The target is the protein with UniProt accession O67189: METTIFQFQKTFFTKPPKERVFVLHGEEQYLIRTFLSKLKEKYGENYTVLWGDEISEEEFYTALSETSIFGGSKEKAVVIYNFGDFLKKLGRKKKEKERLIKVLRNVKSNYVFIVYDAKLQKQELSSEPLKSVASFGGIVVANRLSKERIKQLVLKKFKEKGINVENDALEYLLQLTGYNLMELKLEVEKLIDYASEKKILTLDEVKRVAFSVSENVNVFEFVDLLLLKDYEKALKVLDSLISFGIHPLQIMKILSSYALKLYTLKRLEEKGEDLNKAMESVGIKNNFLKMKFKSYLKANSKEDLKNLILSLQRIDAFSKLYFQDTVQLLRDFLTSRLEREVVKNTSHGG

Its binding site combines an N-terminal strand with several helices, where hydrophobic side chains lie among lysines and an arginine.

The starting binder is a nanobody: QVQLQESGGGLVQPGGSLRLSCAASGFTFSSYEMSWVRQAPGEGREWVSSISDSGGSTYYADSVKGRFTIARDNVKNTLYLLMDSLKSDDTAVYYCAKEDYDWDFSGSFDYWGQGTQVTVSS

Predicted starting complex, target first:
């Protein structure tokens, strides 16, 4: 079976197909991520993510065949990232490739989604194992939307909220994000919140509110929430990042980098350094970033930052030494922090 | 307003051929993925074929693959379905459908034409 992601979404969530294994690929990656977000919502604890670069062959095959023991015969949704890296581990051995195809063909209880971060070429789709998957499963493509379609979606969303967007403001927003739907969704929602009372958005307001670092926008949102101690929202954003295929090491790198910079800034402040000069010494030169870092410094003591750095180092070490899931370790850290915030009642007498 | 008008249906013998057309107006046709969907009497709707906005990619239900060809003319704002080797199972009302994307990208067929009847009988 080969179909578009729009046709697939219409049937999968209402009357699922008989096929159990699907390849998701395409130029419009946001459409894939949106589908996977809905999939996670449907399957809850029966939604499992596998990283082809991190798992063993036997763990992979076990995950494909294993059913949930909760609530009787519950099916799972198994989502596989970095499948190409898994194939490299198998090598060119014909026997191992035949085993993989046999296992994929015989998936009966679960749904399996092999997710690619790009559009596959016809030659790739004609090669094993994907050629066989096209026969017994499905190939689902997320085609690129035109710039005009993206513009109309953004205008429709503002119109639904009763917000009048100046034409130059809209064009700036589209160019700033490069017509990237992921970034546009985030920035438009922020702009709607900003303009909820005024009902008008000007160019200057969009320039002040909208921000794009297109490769890492959601990761920076996660880091921002964590550093401002909004652990409940940070947990939700973390789940979204994993569902969208952001690699856990990327999350750890950015968070660790920010934590180290903040700790250094605390030390420089203690030495009497000018904060603006100190920020430039750690590579923070953009005025928006300077404002964000000032907020992080207000929200976190030096001891808070030291403890964060140590916790991140332990997460990294446990992931490498004990082969523990980096995402679960990060989730456990956030959950522990959230529980401590709830327990910290103000019991100060007047 | 979006308008979709199908034509080219009719009565045909098994093994015969038909060419369906869909004239589109009220939107920028070349920016939209388009589909053919059919509904047999007493049956639910069945997706038949889809074509990308440029026409560079085409997709077919297994039941029609190799027999039907979808095409579009973005200058004339027209969608086509060439149906060959028709079978009695192909008897249905055929609808031209415009893909519409909402903000959550769930996808829907917001607009259907009135349809054109295809009847395959001996």
């Amino acid at each position: 079976m080969e179909t578009t992601i729009f046709q697939f979404q219409k049937t999968f969530f209402t009357k699922p197909p008989k096929e159990r294994v699907f390849v998701l690929h395409g130029e419009e990656q946001y459409l894939i991520r949106t589908f996977l977000s809905k999939l996670k919502e449907k399957y809850g604890e029966n939604y499992t993510v596998l990283w082809g670069d991190e798992i063993s062959e036997e763990e992979f095959y076990t995950a494909l065949s294993e059913t949930s023991i909760f609530g009787g015969s519950k099916e799972k949704a198994v989502v596989i990232y970095n499948f190409g890296d898994f194939l490299k581990k198998l090598g060119r051995k014909k026997k191992e490739k035949e085993r993989l195809i046999k296992v994929l063909r015989n998936v009966k209880s679960n749904y399996v989604f092999i997710v690619y971060d790009a559009k596959l070429q016809k030659q790739e789709l004609s090669s094993e194992p994907l050629k066989s998957v096209a026969s017994f499963g499905g190939i689902v493509v997320a085609n690129r939307l035109s710039k005009e379609r993206i513009k109309q979606l953004v205008l429709k969303k503002f119109k639904e909220k009763g917000i009048n967007v100046e034409n130059d403001a809209l064009e700036y927003l589209l160019q700033l994000t490069g017509y990237n739907l992921m970034e546009l969704k985030l920035e438009v929602e922020k702009l709607i919140d900003y303009a909820s009372e005024k009902k008008i958005l000007t160019l200057d307001e969009v320039k002040r509110v909208a921000f794009s670092v297109s490769e890492n926008v959601n990761v920076f949102e996660f880091v921002d929430l964590l550093l401002l101690k909004d652990y409940e929202k940070a947990l939700k954003v973390l789940d979204s990042l994993i569902s969208f295929g952001i690699h856990p090491l990327q999350i750890m790198k950015i968070l660790s980098s920010y934590a180290l910079k903040l700790y250094t800034l605390k030390r420089l402040e203690e030495k009497g350094e000018d904060l603006n000069k100190a920020m430039e010494s750690v590579g923070i030169k953009n005025n928006f970033l300077k404002m964000k870092f000032k907020s992080y410094l207000k929200a976190n003591s030096k001891e808070d930052l030291k403890n964060l750095i140590l916790s991140l180092q332990r997460i990294d070490a446990f992931s490498k030494l004990y082969f523990q899931d980096t995402v679960q370790l990060l989730r456990d850290f956030l959950t522990s922090r959230l529980e401590r915030e709830v327990v910290k009642n103000t019991s100060h007498g007047g | 307003q979006v308008q979709l008008q199908e034509s080219g249906g009719g009565l045909v013998q098994p093994g015969g051929s038909l060419r369906l057309s869909c004239a589109a107006s009220g939107f920028t046709f070349s920016s939209y993925e388009m589909s053919w969907v059919r509904q047999a009497p007493g049956e639910g709707r069945e997706w038949v074929s889809s074509i990308s906005d440029s026409g560079g990619s085409t997709y077919y239900a297994d039941s029609v693959k190799g027999r039907f060809t979808i095409a579009r003319d973005n200058v004339k704002n027209t969608l086509y379905l060439l149906m060959d080797s028709l079978k009695s199972d192909d008897t249905a009302v055929y609808y031209c459908a415009k893909e519409d994307y909402d903000w959550d990208f769930s996808g829907s067929f917001d607009y259907w034409g009135q349809g054109t009847q295809v009847t395959v009988s001996s």

Every structure here is computed, and every outcome reflects a model's assessment of the interface rather than a measurement. Both chains are numbered sequentially, without an antibody scheme, and all swaps are in the binder.

The binder's Glu33, in CDR1, rests against target Thr4, while Ser50, in CDR2, grazes target Thr4 and Gln7. How would Glu33Asp with Ser50Tyr change the interaction?

Prediction: It would weaken it. Tyr50 settles on target Thr4, but Asp33 finds no lasting partner, perhaps because it is shorter. The starting design remains the parent sequence, on which the next candidate is built.

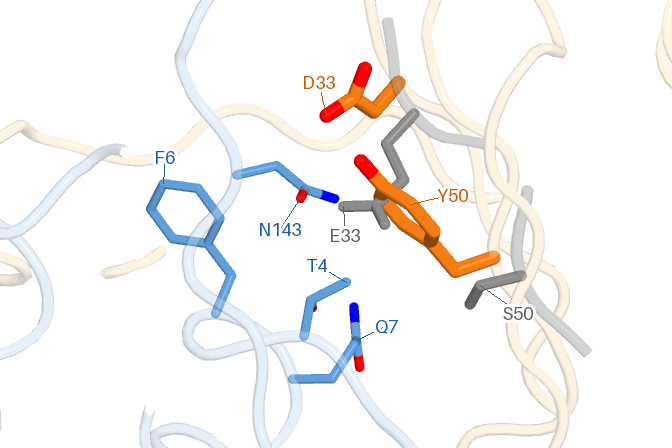
Glu33Asp and Ser50Tyr near target Thr4 and Gln7, with old side chains gray, new ones orange and target residues blue. In every panel, a dashed line is a polar contact in that particular model; the text goes by what most predictions agree on, which may be fewer bonds.

Ser57, in CDR2, only brushes target Lys119. How does a Ser57Tyr candidate bind compared with the parent sequence?

Prediction: About as tightly. The ring lies across target Glu2, Thr3, Thr4 and Val141, but binder Trp47 and Tyr59 lose contacts nearby, which may cancel the gain. The swap is dropped.

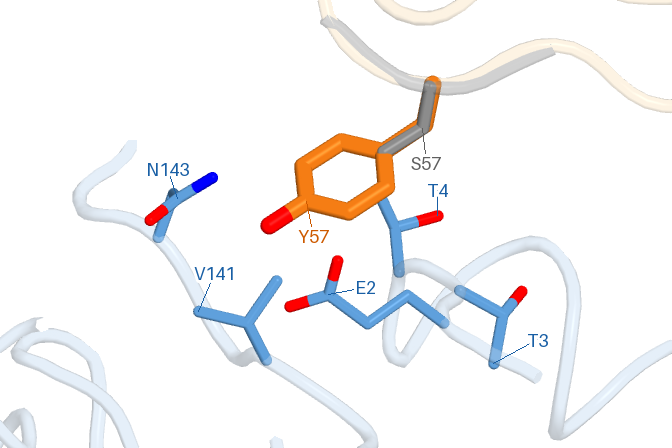
Ser57Tyr beside target Glu2, Thr3, Thr4 and Val141, with the old binder overlaid on the new pose.

In CDR3, Asp100 and Asp102 hardly reach the target, whereas Trp103 nestles among target Leu153, Val154, Lys157, Leu184, Lys185 and Val188. Would Asp100Tyr, Asp102Phe and Trp103Glu make binding worse or better?

Prediction: Far worse. No reliable binding pose emerges. Putting a charge into a greasy pocket is a plausible cause, though the swaps aren't tested separately.

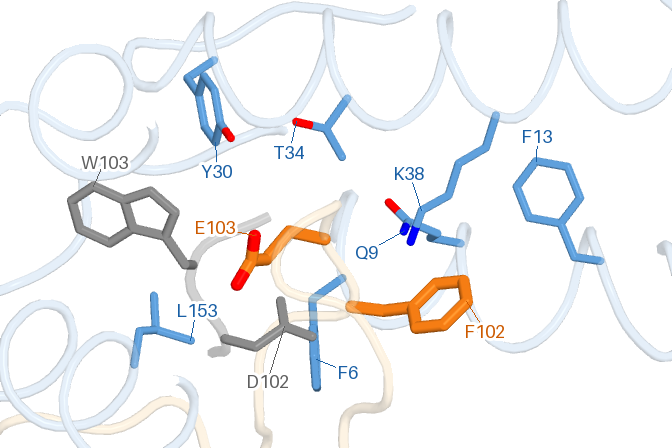
Trp103Glu and Asp102Phe with target Phe6, Tyr30 and Leu153, the old binder superimposed on the new pose.

Would Ser57Glu alone, replacing the serine that skims target Lys119, beat the parent sequence?

Prediction: Most likely, yes. Glu57 forms a salt bridge with that lysine, apparently supplying the reach and charge that serine lacks. This candidate becomes the parent sequence.

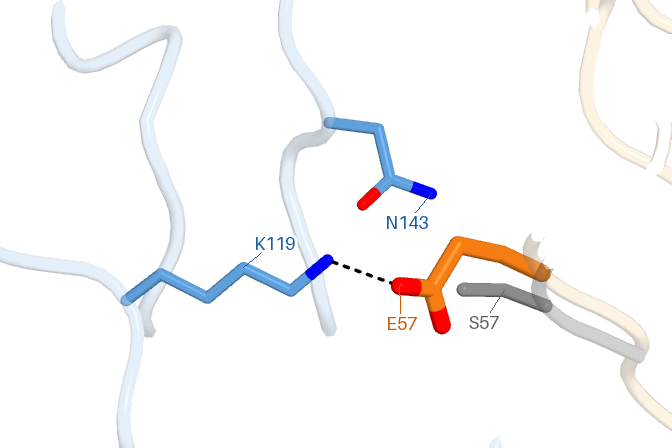
Ser57Glu beside target Lys119 and Asn143.

With that bridge in place, binder Glu33 only grazes target Thr4 and Phe6, and Ser108, in CDR3, has no stable partner. What would Glu33Asp, Glu57His and Ser108Glu do to the interaction?

Prediction: They would weaken it. His57 merely skims target Lys119 and Asn143, and neither new acid finds a steady contact. The lost salt bridge is the likeliest cost.

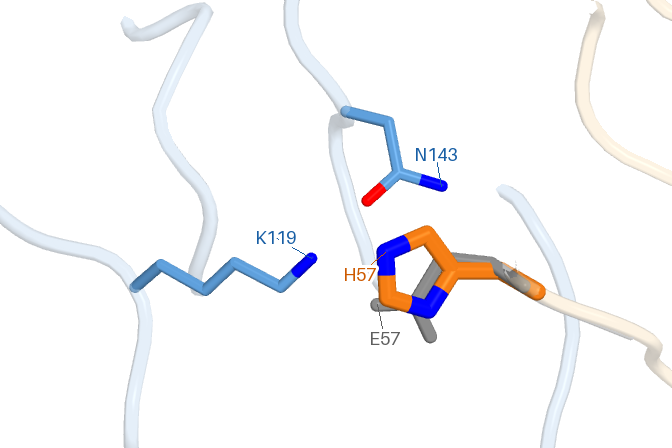
Glu57His beside target Lys119 and Asn143.

Binder Ser31, in CDR1, touches target Glu148. In CDR3, Tyr101 meets target Phe6, Leu145, Arg149 and Leu153, Phe105 meets target Leu31, Thr34 and Lys38, and Gly107 is unengaged. How does a candidate with Ser31Trp, Tyr101Trp, Phe105Met and Gly107Trp compare?

Prediction: It binds much as the parent sequence does. The nanobody shifts, bringing Trp31 to target Lys159, Trp101 and Met105 to target Phe6, and Trp107 to target Gln9 and Lys10. Binder Tyr32 and Trp47 lose their earlier packing, so this looks like an even trade. None of the swaps is kept.

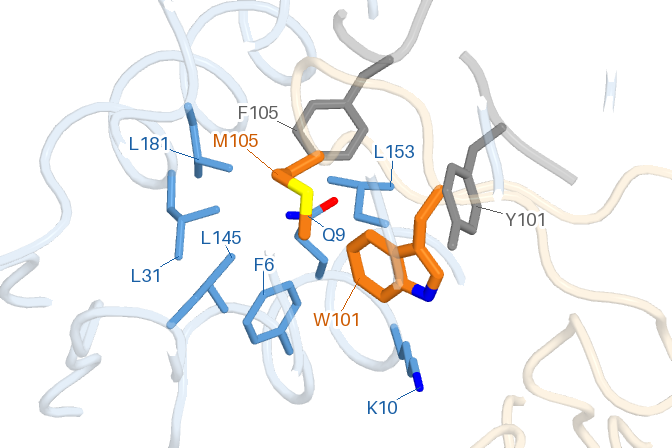
Phe105Met and Tyr101Trp near target Phe6, Lys10 and Leu31, with the old binder overlaid on the new pose.

Binder Glu33 and Ser50 still graze target Thr4, Glu57 pairs with target Lys119, and CDR3's Ser108 and Tyr111 make no lasting contact. Would a candidate with Glu33Asp, Ser50Tyr, Glu57Ser, Ser108Tyr and Tyr111His outdo the parent sequence?

Prediction: Most likely, yes. Although the bridge to target Lys119 goes, Asp33 gains one to target Arg149. Tyr50 rests on target Thr4 and hydrogen-bonds to target Asn143, while binder Lys65 and Asp104 pair with target Glu2 and Lys185, respectively.

Only Tyr108 and His111 distinguish this from the first candidate, so one or both seem to matter. Their own contacts, faint and absent respectively, don't explain how. This is the new parent sequence.

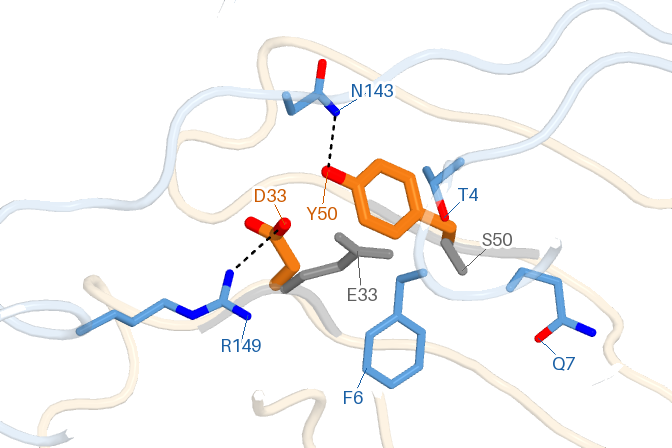
Ser50Tyr and Glu33Asp near target Thr4, Asn143 and Arg149.

Now binder Asp33 pairs with target Arg149, Ser57 brushes target Asn143, and CDR3's Ser106 hydrogen-bonds to target Lys38. Would Asp33Glu, Ser57Glu and Ser106Thr make binding worse or better?

Prediction: Worse. Glu33 and Thr106 keep those partners and Glu57 regains target Lys119, but binder Ser31 loses its contacts and Tyr50 its hydrogen bond. The longer acid at 33 may nudge its neighbors out of place.

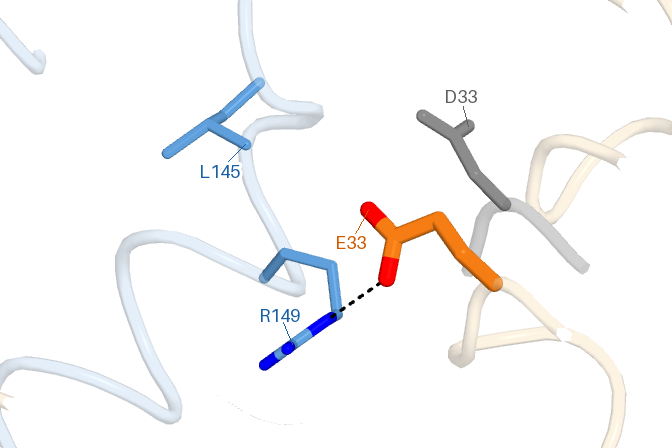
Asp33Glu beside target Leu145 and Arg149.

Binder Tyr101 lies against target Phe6, Leu31, Leu145 and Arg149, with Ser57 and Ser106 placed as before. How would Ser57Glu, Tyr101Phe and Ser106Thr change the interaction?

Prediction: They likely wouldn't change it. Phe101 occupies much the same hydrophobic patch, suggesting the ring matters more than the hydroxyl. Glu57 bridges to target Lys119, but bonds to target Lys185 disappear, possibly offsetting it. The parent sequence stays.

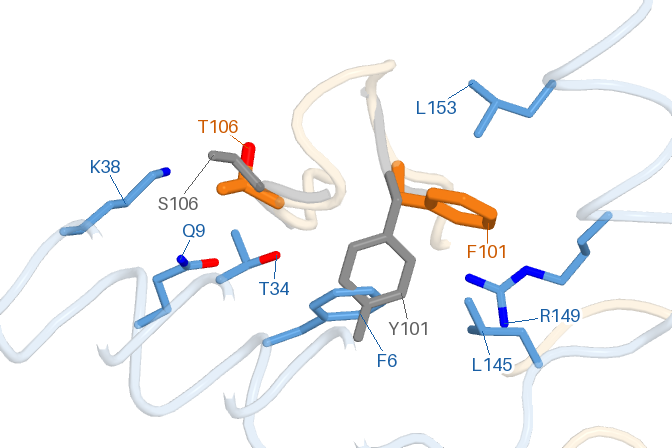
Tyr101Phe and Ser106Thr near target Phe6, Lys38 and Leu145.

In CDR2, Tyr50 engages target Thr4 and Asn143, while Asp53 just reaches target Ser146. How does a candidate with Tyr50Ser and Asp53Tyr bind by comparison?

Prediction: Far more weakly. The binder moves, with Ser50 hydrogen-bonding to target Lys10 and Tyr53 leaning on target Gln152. CDR1 loses contacts with target Ser146, Glu148 and Arg149, which probably outweighs those gains.

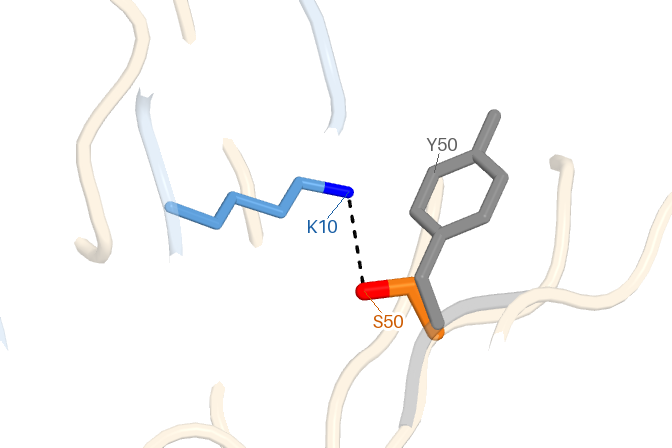
Tyr50Ser beside target Lys10, with the old binder superimposed on the new pose.

Suppose Tyr50Ser comes instead with Ser57His and Ser106Asp, replacing the serines by target Asn143 and Lys38. Would binding be worse or better?

Prediction: Much worse. His57 meets target Glu2 and Thr4, and Asp106 pairs with target Lys38, but the binder shifts again and Asp33 loses its bridge to target Arg149. Tyr50 may help hold the orientation.

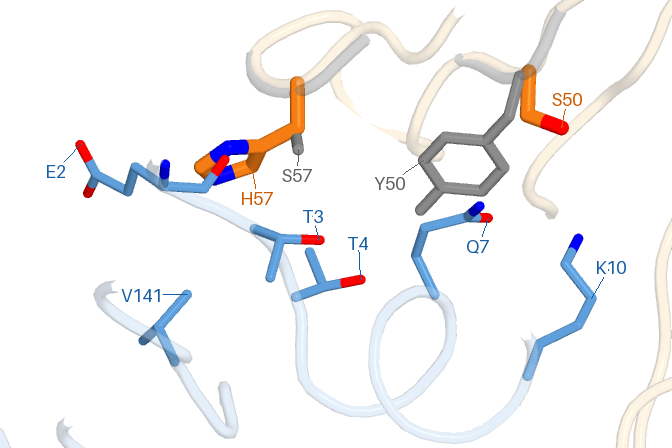
Tyr50Ser and Ser57His near target Glu2, Thr4 and Lys10, with the old binder overlaid on the new pose.

Asp33Trp and Tyr50Ser replace the acid bound to target Arg149 and the ring on target Thr4. If built, would this candidate beat the parent sequence?

Prediction: Probably not; it would fall far short. There is no dependable pose to interpret, but losing both the charge pair and the ring plausibly leaves the binder poorly anchored.

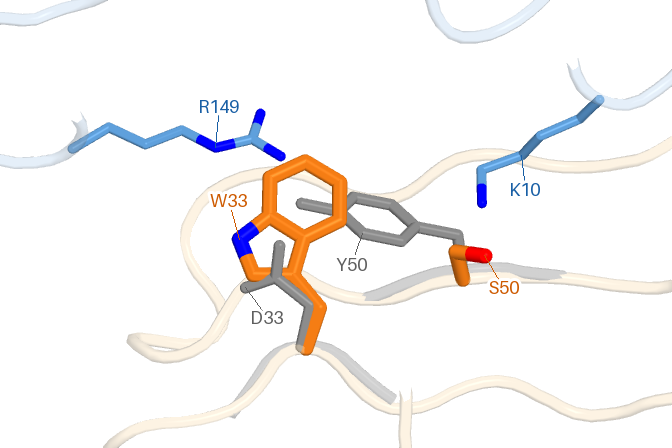
Tyr50Ser and Asp33Trp with target Lys10 and Arg149, the old binder superimposed on the new pose.

Framework Asp62 touches target Met1, and binder Asp100 skims target Phe6, Arg149 and Lys156. Ser57 and Ser106 still face target Asn143 and Lys38. How would Ser57Glu, Asp62Arg, Asp100Glu and Ser106Thr affect the interaction?

Prediction: They would strengthen it. Arg62 adds a salt bridge to target Glu19, and Glu57 bonds to target Lys119 and Asn143. Thr106 keeps its hydrogen bond, while Glu100 stays peripheral. The swaps at 57 and 106 also appear together in two candidates that bring no gain, so Arg62 is an appealing explanation, though it is never isolated. All four are kept.

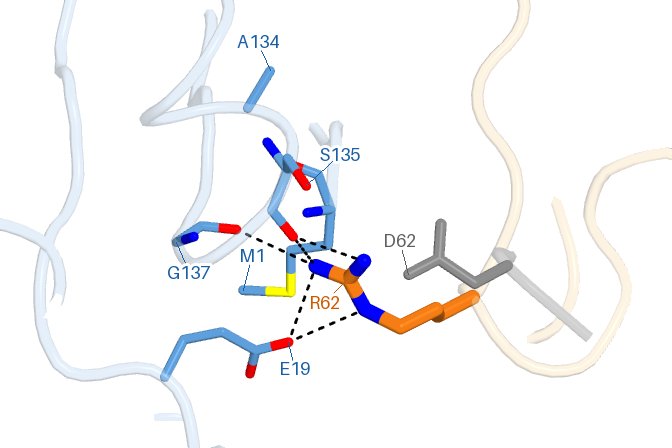
Asp62Arg beside target Met1 and Glu19.

Binder Ser31 contacts target Ser146 and Glu148, Trp103 sits among target Val154, Lys157, Lys185 and Val188 and hydrogen-bonds to target Glu189, and CDR3's Phe109 covers target Phe6 and Lys10. How does a candidate with Ser31Asn, Trp103His and Phe109Ile compare?

Prediction: It binds far more weakly, with no trustworthy pose. Histidine may be too small and polar for the tryptophan's pocket, although the other swaps could contribute.

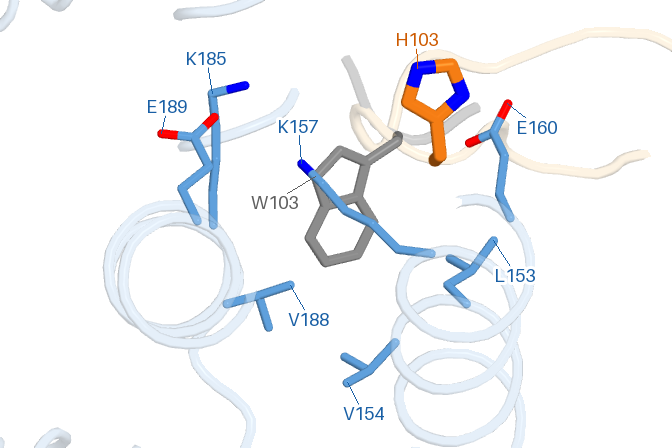
Trp103His with target Val154, Lys185, Val188 and Glu189.

The best design, predicted to bind far better than the start, carries Glu33Asp, Ser50Tyr, Ser57Glu, Asp62Arg, Asp100Glu, Ser106Thr, Ser108Tyr and Tyr111His: QVQLQESGGGLVQPGGSLRLSCAASGFTFSSYDMSWVRQAPGEGREWVSYISDSGGETYYARSVKGRFTIARDNVKNTLYLLMDSLKSDDTAVYYCAKEEYDWDFTGYFDHWGQGTQVTVSS

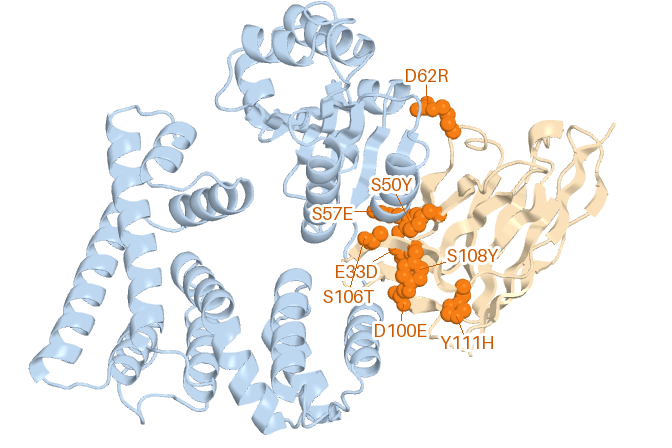
The final complex, with the target pale blue, the binder pale orange and side chains that differ from the start as orange spheres.

The predictions favor a binder with an aromatic CDR3: Trp103 against target Val154 and Val188, a ring at 101 on target Phe6 and Leu145, Phe105 by target Tyr30 and Leu31, and Phe109 over target Phe6 and Lys10. Around that core they favor complementary charges, with Asp33 facing target Arg149, Glu57 facing target Lys119 and Arg62 facing target Glu19. Of these, only Glu57 is shown to help by itself.

They also favor Tyr50 on target Thr4, though its pairing with Asp33 pays off only in candidates that also carry Tyr108 and His111. The changes to avoid are a smaller, polar residue at binder position 103 and a return to serine at 50 once that arrangement is in place. Both come only alongside other swaps, but every candidate making either change is predicted to bind far more weakly.